The target is peptide methionine sulfoxide reductase B4: MADLVTVVKKTEEEWRAVLSPEQFRILRQKGTETPGTEEYDKFFEEGIFSCIGCKTPLYKSTTKFDAGCGWPAFFEGLPGAINRAPDPDGRRTEITCAVCDGHLGHVHKGEGYSTPTDERLCVNSVSINFNPAKPSSIT

The starting binder is a nanobody, numbered sequentially rather than by an antibody scheme: QVQLQESGGGLVQPGGSLRLSCAASGSIDDNVQAGWYRQAPGKQREPVAISFTGGATKYAEPVKGRFTISRDNAQNKVYLQMNSLKPEDTAVYYCWLFDVTLAEESWGQGTQVTVSS

A model of the two together, with the target as the first chain:
């Protein structure tokens, strides 16, 4: 029997219980992080960025690059982790967590950065949390 | 890095079923994402099914309802049950693991699936 596509479902009240007000505004209400709150914009430590709501791993640190835009930018998400949908006005393409539908930001194409993909996933820092990679057990 | 070996591929008629297995040399636990990818001739390798940490699954649209990813952590195995197979499912299928703690991925060598009458 095939599993249906699984999306983490919480009520608005359940989400408010586990998210700060700003996290809720951005992750659940599709807000955009205020300039100057860019905890991860110039952050280049080795590890994994995960969804703040459902903890699903979303980006490897190795896909992060400095786009000069004031928000953390990635050229690629982990496989299957990122959904895309056009905004209602058709100008931008929203990116969301594939597991909980949380708003992450927007993806842009065709900008000509010297990265391996044609995409810049521009992500609100409050939508993600960083976990450092543990050293490999190579001895 | 975990070593991965796929099995269960082969030639099958349209409408048939196959079950792919992937044996991992190391432990599969809750810190590992597992998946299956495929690559048809002349195309890019594409994800088919992902089993996320925490148990959520996601499927590529053409395989939704027909394919099921599962895993047996006690036996260090990942499976792909493929039902109602179509000629467009013909591809080499690759097992993939991602260790979230180490930020490391592993790939299998691939197993051929051919759907033809």
């Amino acid at each position: 029997m095939a599993d249906l596509v699984t999306v983490v479902k919480k009520t608005e009240e359940e989400w408010r219980a586990v998210l700060s007000p700003e996290q809720f505004r951005i992750l659940r209400q599709k807000g955009t992080e205020t300039p100057g709150t860019e905890e991860y914009d110039k952050f280049f430590e080795e590890g994994i960025f995960s969804c703040i709501g459902c903890k699903t791993p979303l980006y490897k640190s190795t896909t992060k690059f400095d786009a000069g835009c004031g928000w953390p930018a990635f050229f690629e998400g982990l496989p299957g982790a990122i959904n895309r949908a056009p905004d209602p006005d058709g100008r931008r393409t929203e990116i969301t967590c594939a597991v909980c539908d949380g708003h992450l930001g927007h993806v842009h194409k065709g900008e000509g950065y010297s990265t391996p993909t044609d995409e810049r996933l521009c992500v609100n820092s409050v939508s993600i949390n960083f976990n450092p990679a543990k050293p490999s057990s190579i001895t | 890095q975990v070593q991965l070996q796929e099995s269960g591929g082969g030639l099958v008629q349209p409408g048939g079923s196959l079950r792919l297995s992937c044996a991992a040399s190391g432990s599969i636990d809750d810190n590992v994402q597992a998946g299956w990818y495929r690559q048809a001739p002349g195309k890019q390798r594409e994800p088919v099914a992902i089993s996320f940490t925490g148990g959520a699954t996601k499927y590529a649209e053409p395989v939704k309802g027909r394919f099921t990813i599962s895993r047996d952590n006690a036996q260090n195995k990942v499976y792909l049950q493929m039902n109602s197979l179509k000629p467009e499912d013909t591809a080499v299928y690759y097992c993939w693991l991602f260790d979230v703690t180490l930020a490391e991925e592993s790939w299998g060598q691939g197993t051929q699936v051919t759907v033809s009458s």

Nothing here is measured; all structures and outcomes are computed predictions.

## Variant 1: positions 52 and 98

We begin with glutamine in place of Phe52 (CDR2) and leucine in place of Phe98 (CDR3). Phe52 rests against target Thr56, Gly80, Ala81 and Val99, and Phe98 against target Ile48, Lys60 and Leu78. This variant is predicted to bind worse than the parent, meaning the best design so far, and is dropped. It has no reliable placement on the target, and neither change can be blamed alone.

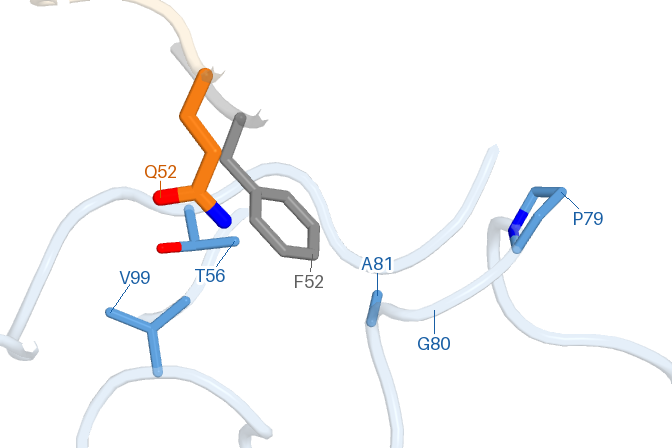
Glutamine in place of Phe52 near target Thr56, Gly80 and Val99, with the old side chain gray, the new one orange and target residues blue. These views use one predicted model apiece and draw its polar contacts as dashes; the text counts only contacts that most of the models share.

## Variant 2: positions 52 and 98

At the same contacts, we try tryptophan in place of Phe52 and proline in place of Phe98. The predicted verdict is a greatly impaired binder. Its position is uncertain, but the larger ring may crowd the target, or proline may distort CDR3.

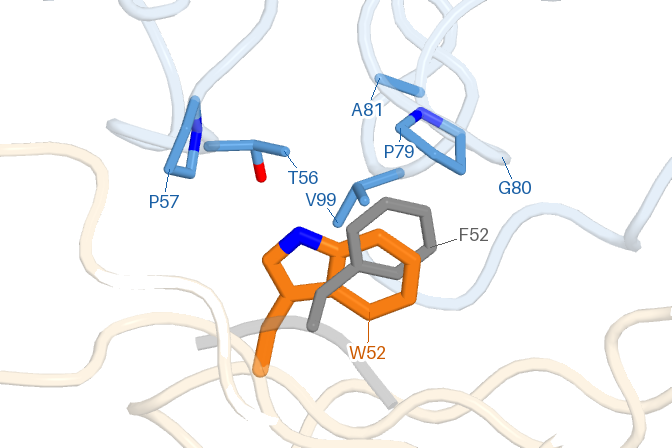
Tryptophan in place of Phe52, with target Thr56, Gly80 and Val99.

## Variant 3: position 56

Next is methionine in place of Ala56, a CDR2 residue touching target Thr6 and Val99. The variant is predicted to engage the target far less strongly than the parent. No dependable pose emerges; perhaps the site lacks room for a long side chain.

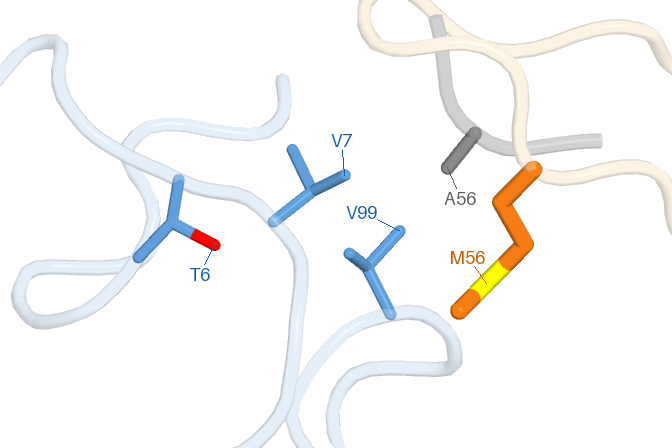
Methionine in place of Ala56, with target Thr6, Val7 and Val99.

## Variant 4: positions 33 and 101

This variant has threonine in place of Gln33 (CDR1) and glutamate in place of Thr101 (CDR3). Gln33 grazes target Thr56 and Pro57, while Thr101 lies against target Lys134, their backbones hydrogen-bonded. Predicted binding trails the parent's. The modelled complex is too uncertain to explain why.

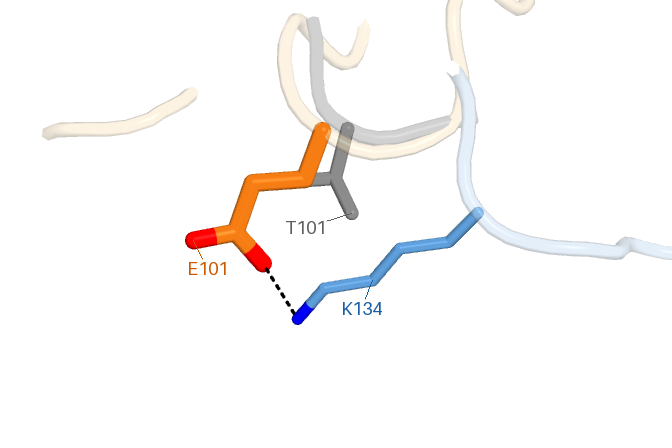
Glutamate in place of Thr101, with target Lys134.

## Variant 5: positions 57 and 101

Now take tyrosine in place of Thr57, which brushes target Leu4, Val5 and Thr6 from CDR2, and valine in place of Thr101, the partner of target Lys134. Here the prediction is worse binding. Without a trustworthy pose, we cannot trace the loss to either site.

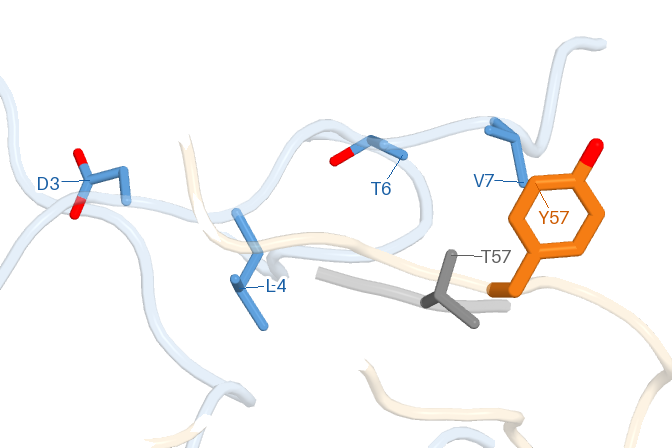
Tyrosine in place of Thr57, with target Asp3, Leu4 and Thr6.

## Variant 6: positions 56 and 57

Tyrosine in place of Ala56 and histidine in place of Thr57 alter neighbors that both meet the target around Thr6. The computed verdict is an impaired binder, so the starting design remains the parent. The new contacts are unresolved, though added bulk may fit poorly here.

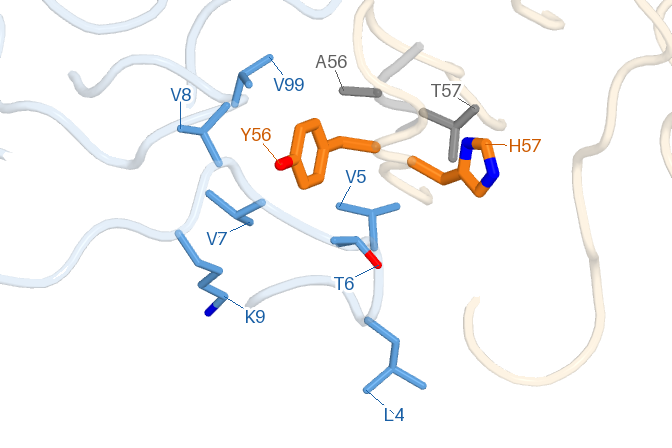
Tyrosine in place of Ala56 and histidine in place of Thr57, with target Leu4 through Lys9 and Val99.

## Variant 7: position 98

The only change is isoleucine in place of Phe98, whose ring meets target Ile48, Lys60 and Leu78. The variant is predicted to engage the target more strongly, and becomes the parent.

Ile98 keeps the Lys60 contact. Elsewhere, binder Gln33 gains a hydrogen bond to the backbone of target Pro79, and binder Val100 and Ala103 reach target Ile48 and Gly47, respectively. A smaller, branched hydrophobic residue may let the surrounding loops settle closer.

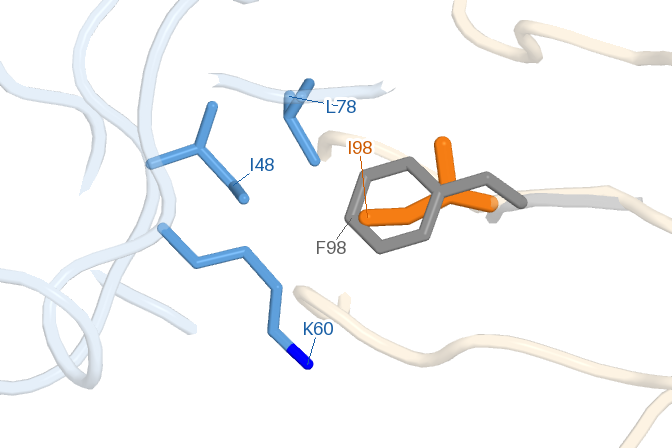
Isoleucine in place of Phe98, with target Ile48, Lys60 and Leu78.

## Variant 8: positions 52 and 101

We combine leucine in place of Phe52 with glutamate in place of Thr101. Phe52 now touches target Leu4 as well as its earlier partners, and Thr101 still bonds to the backbone of target Lys134. Predicted binding surpasses the parent's, and both changes carry forward.

The binder shifts: Leu52 sits against target Gly80 and Val99, and Glu101 only skims Lys134. Binder Thr53 trades contact with target Pro57 for a hydrogen bond to target Thr56. Binder Gln33 and Pro47 gain packing, while Ala56 and Val100 lose some. Leucine may fit this surface better, but this variant does not isolate it.

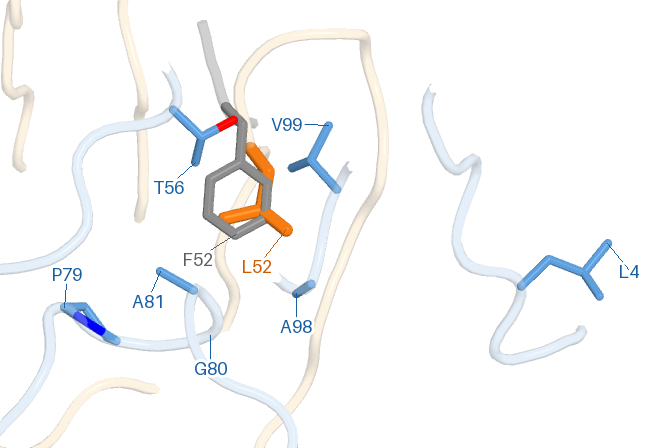
Leucine in place of Phe52, with target Thr56, Gly80, Ala81 and Val99.

## Variant 9: positions 99 and 102

Within CDR3, we have serine in place of Asp99, which grazes target Ile48, and glutamate in place of Leu102, which leans on target Lys134. The predicted verdict is an improved binder, and both changes are kept.

Glu102 forms a salt bridge with Lys134, while Ser99 remains peripheral. Binder Val100 gains target Ser50, and binder Ala103 loses Ile48. Pairing opposite charges plausibly helps, although the serine may also contribute.

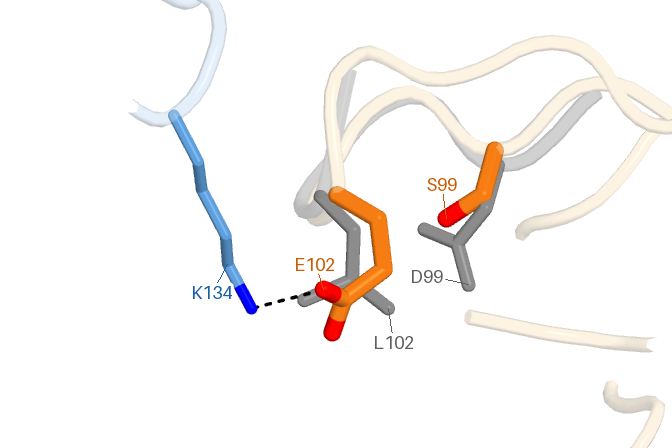
Glutamate in place of Leu102 and serine in place of Asp99, with target Lys134.

## Variant 10: positions 53 and 57

Consider glutamate in place of Thr53, which hydrogen-bonds to target Thr56, and valine in place of Thr57, now just reaching target Asp3. The variant is expected to engage the target less strongly than the parent. Glu53 only brushes target Cys54, Thr56 and Val99, and Val57 skims target Leu4 and Val5. The lost hydrogen bond may contribute, but the changes are not tested separately.

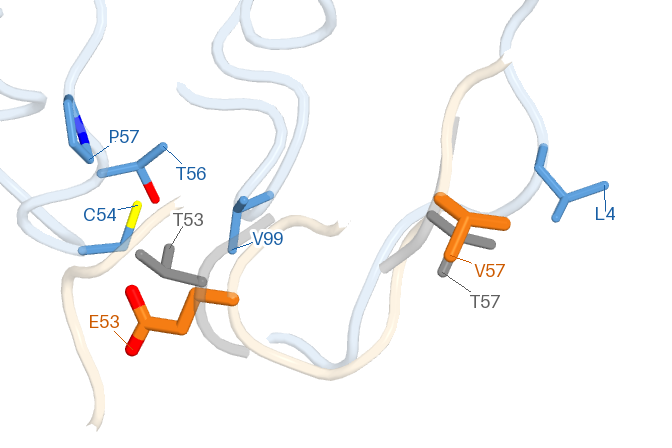
Glutamate in place of Thr53 and valine in place of Thr57, with target Leu4, Cys54, Thr56 and Val99.

## Variant 11: positions 50 and 54

CDR2 receives tyrosine in place of Ile50, which contacts target Pro79, and serine in place of Gly54, which has no consistent partner. Predicted binding falls far behind the parent's. Yet Tyr50 touches target Pro79 and Gly80, and Ser54 reaches target Val99. These added contacts do not explain the loss; touching more need not mean fitting better.

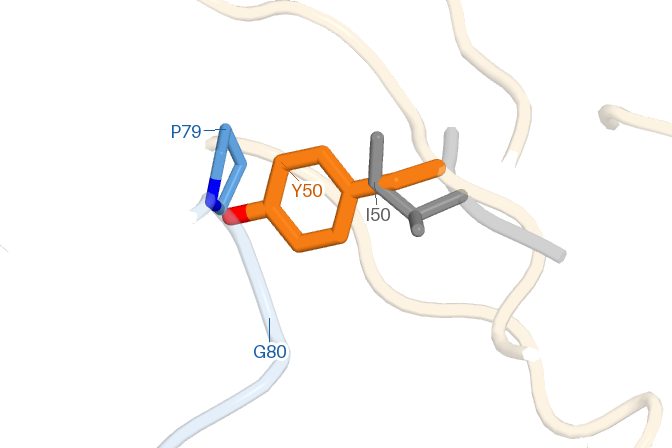
Tyrosine in place of Ile50, with target Pro79 and Gly80.

## Variant 12: positions 58 and 105

Here we have asparagine in place of Lys58 (CDR2) and glycine in place of Glu105 (CDR3). Lys58 lies on target Gly80 and hydrogen-bonds to target Asn83; Glu105 forms a salt bridge with target Lys60. This variant is predicted to bind far worse. It cannot be placed reliably, but glycine cannot form that bridge, and asparagine may be too short to reach Asn83.

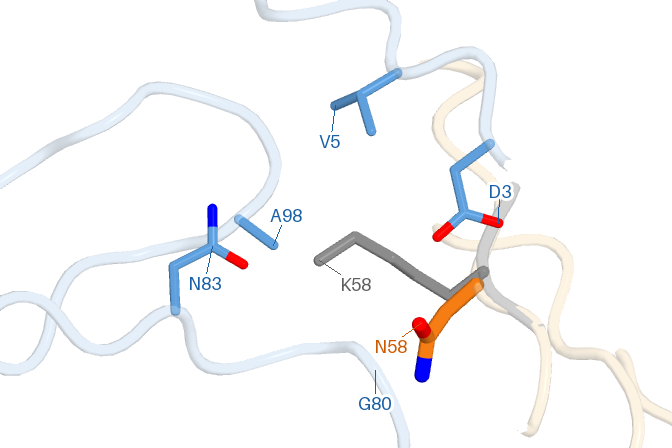
Asparagine in place of Lys58, laid onto the parent's pose, with target Gly80, Asn83 and Ala98.

## Variant 13: position 52

Phenylalanine in place of Leu52 restores the original residue beside target Gly80 and Val99. The computed verdict is an impaired binder, so leucine stays. The ring regains target Leu4, Thr56 and Ala81, but binder Trp96 loses target Pro79. This isolated reversal supports leucine, perhaps because the ring disturbs neighboring packing.

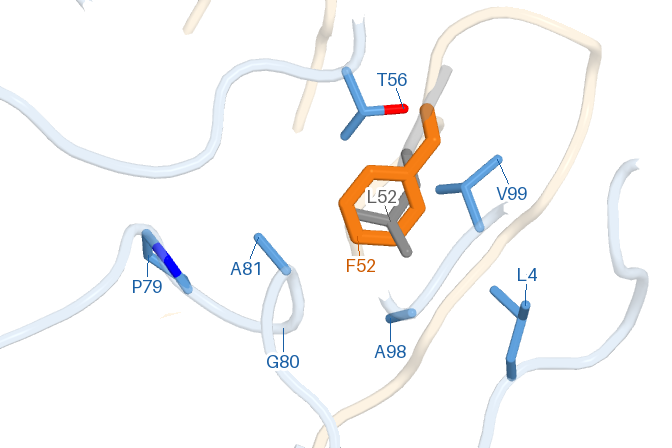
Phenylalanine in place of Leu52, with target Leu4, Thr56, Pro79, Gly80 and Val99.

## Variant 14: position 56

We try valine in place of Ala56, which in this parent only grazes target Val5. The variant is predicted to engage the target about as strongly as the parent, and is not kept. Val56 reaches target Val99, so modest extra bulk seems tolerated without clear benefit.

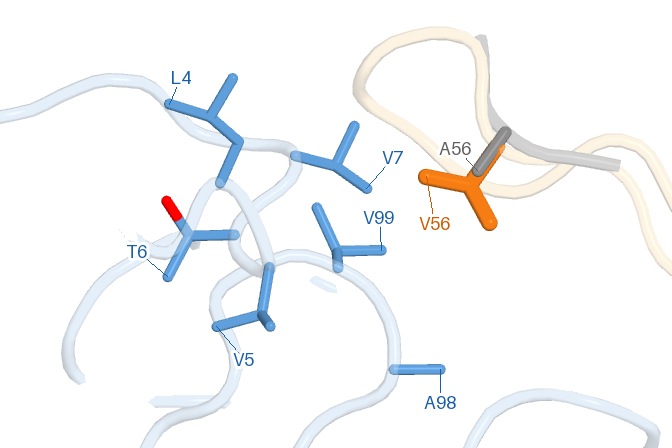
Valine in place of Ala56, with target Val5, Thr6 and Val99.

## Variant 15: position 100

In CDR3, take glycine in place of Val100, which contacts target Ser50, Pro57 and Asn131. Predicted binding surpasses the parent's, and glycine carries forward. Gly100 only brushes those residues and target Ile48, so its contacts do not explain the gain. Glycine's backbone freedom may let the loop sit more comfortably.

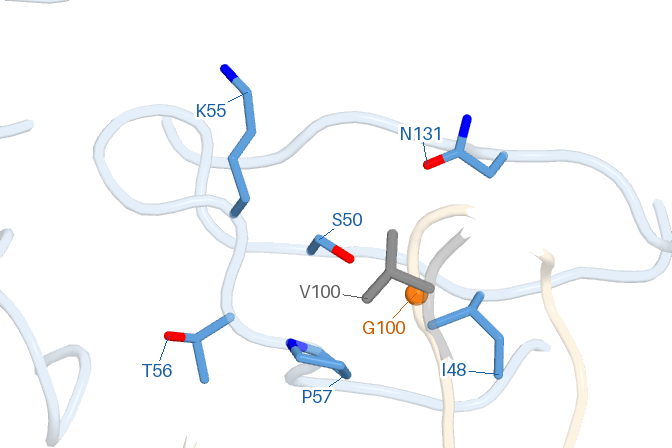
Glycine in place of Val100, with target Ile48, Ser50, Pro57 and Asn131.

## Variant 16: position 56

This variant has proline in place of Ala56, which now rests on target Thr6. It is predicted to bind about the same, and alanine stays. Pro56 lightly touches target Thr6 and Ala98, and binder Thr53 loses its hydrogen bond to target Thr56, suggesting that this bond is dispensable.

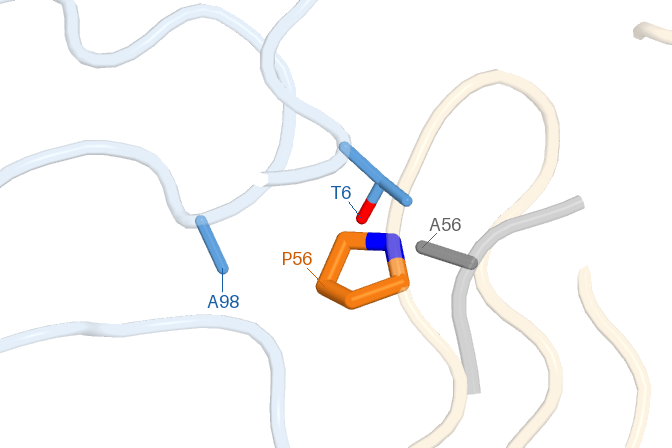
Proline in place of Ala56, with target Thr6 and Ala98.

## What the predictions favor

The best design is variant 15: QVQLQESGGGLVQPGGSLRLSCAASGSIDDNVQAGWYRQAPGKQREPVAISLTGGATKYAEPVKGRFTISRDNAQNKVYLQMNSLKPEDTAVYYCWLISGEEAEESWGQGTQVTVSS

It carries Leu52, Ile98, Ser99, Gly100, Glu101 and Glu102. Its predicted binding is far better than the starting design's, with moderate confidence in the modelled interface.

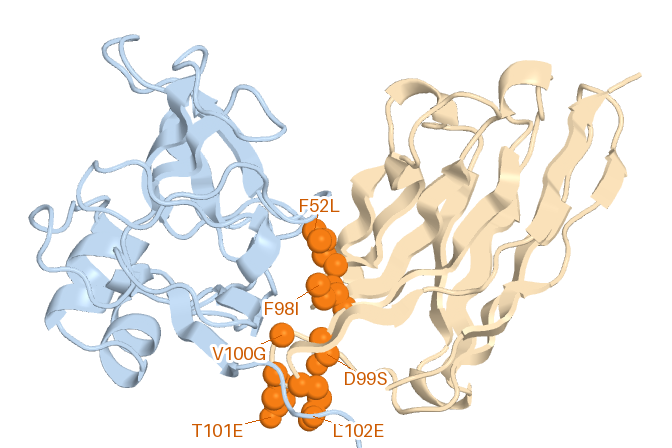
The final complex, with the target pale blue, the binder pale orange and side chains that differ from the start as orange spheres.

The predictions favor medium-sized aliphatic side chains over phenylalanine at binder positions 52 and 98: leucine against target Gly80, Ala81 and Val99, and isoleucine against target Ile48, Pro57, Lys60 and Leu78. Glycine is preferred to valine at 100. Each preference is supported by an isolated change.

The favored design also surrounds target Pro79 with nonpolar Pro47, Ile50 and Trp96. Its acidic Glu102 and Glu105 pair with target Lys134 and Lys60, and its long Lys58 hydrogen-bonds to target Asn83 and the Gly80 backbone, though none of these is tested alone.

The predictions argue for a small residue at binder position 56, and against methionine there. They also disfavor replacing Lys58 and Glu105 together, and every variant that adds an aromatic ring to CDR2 fares worse, although most carry another change too.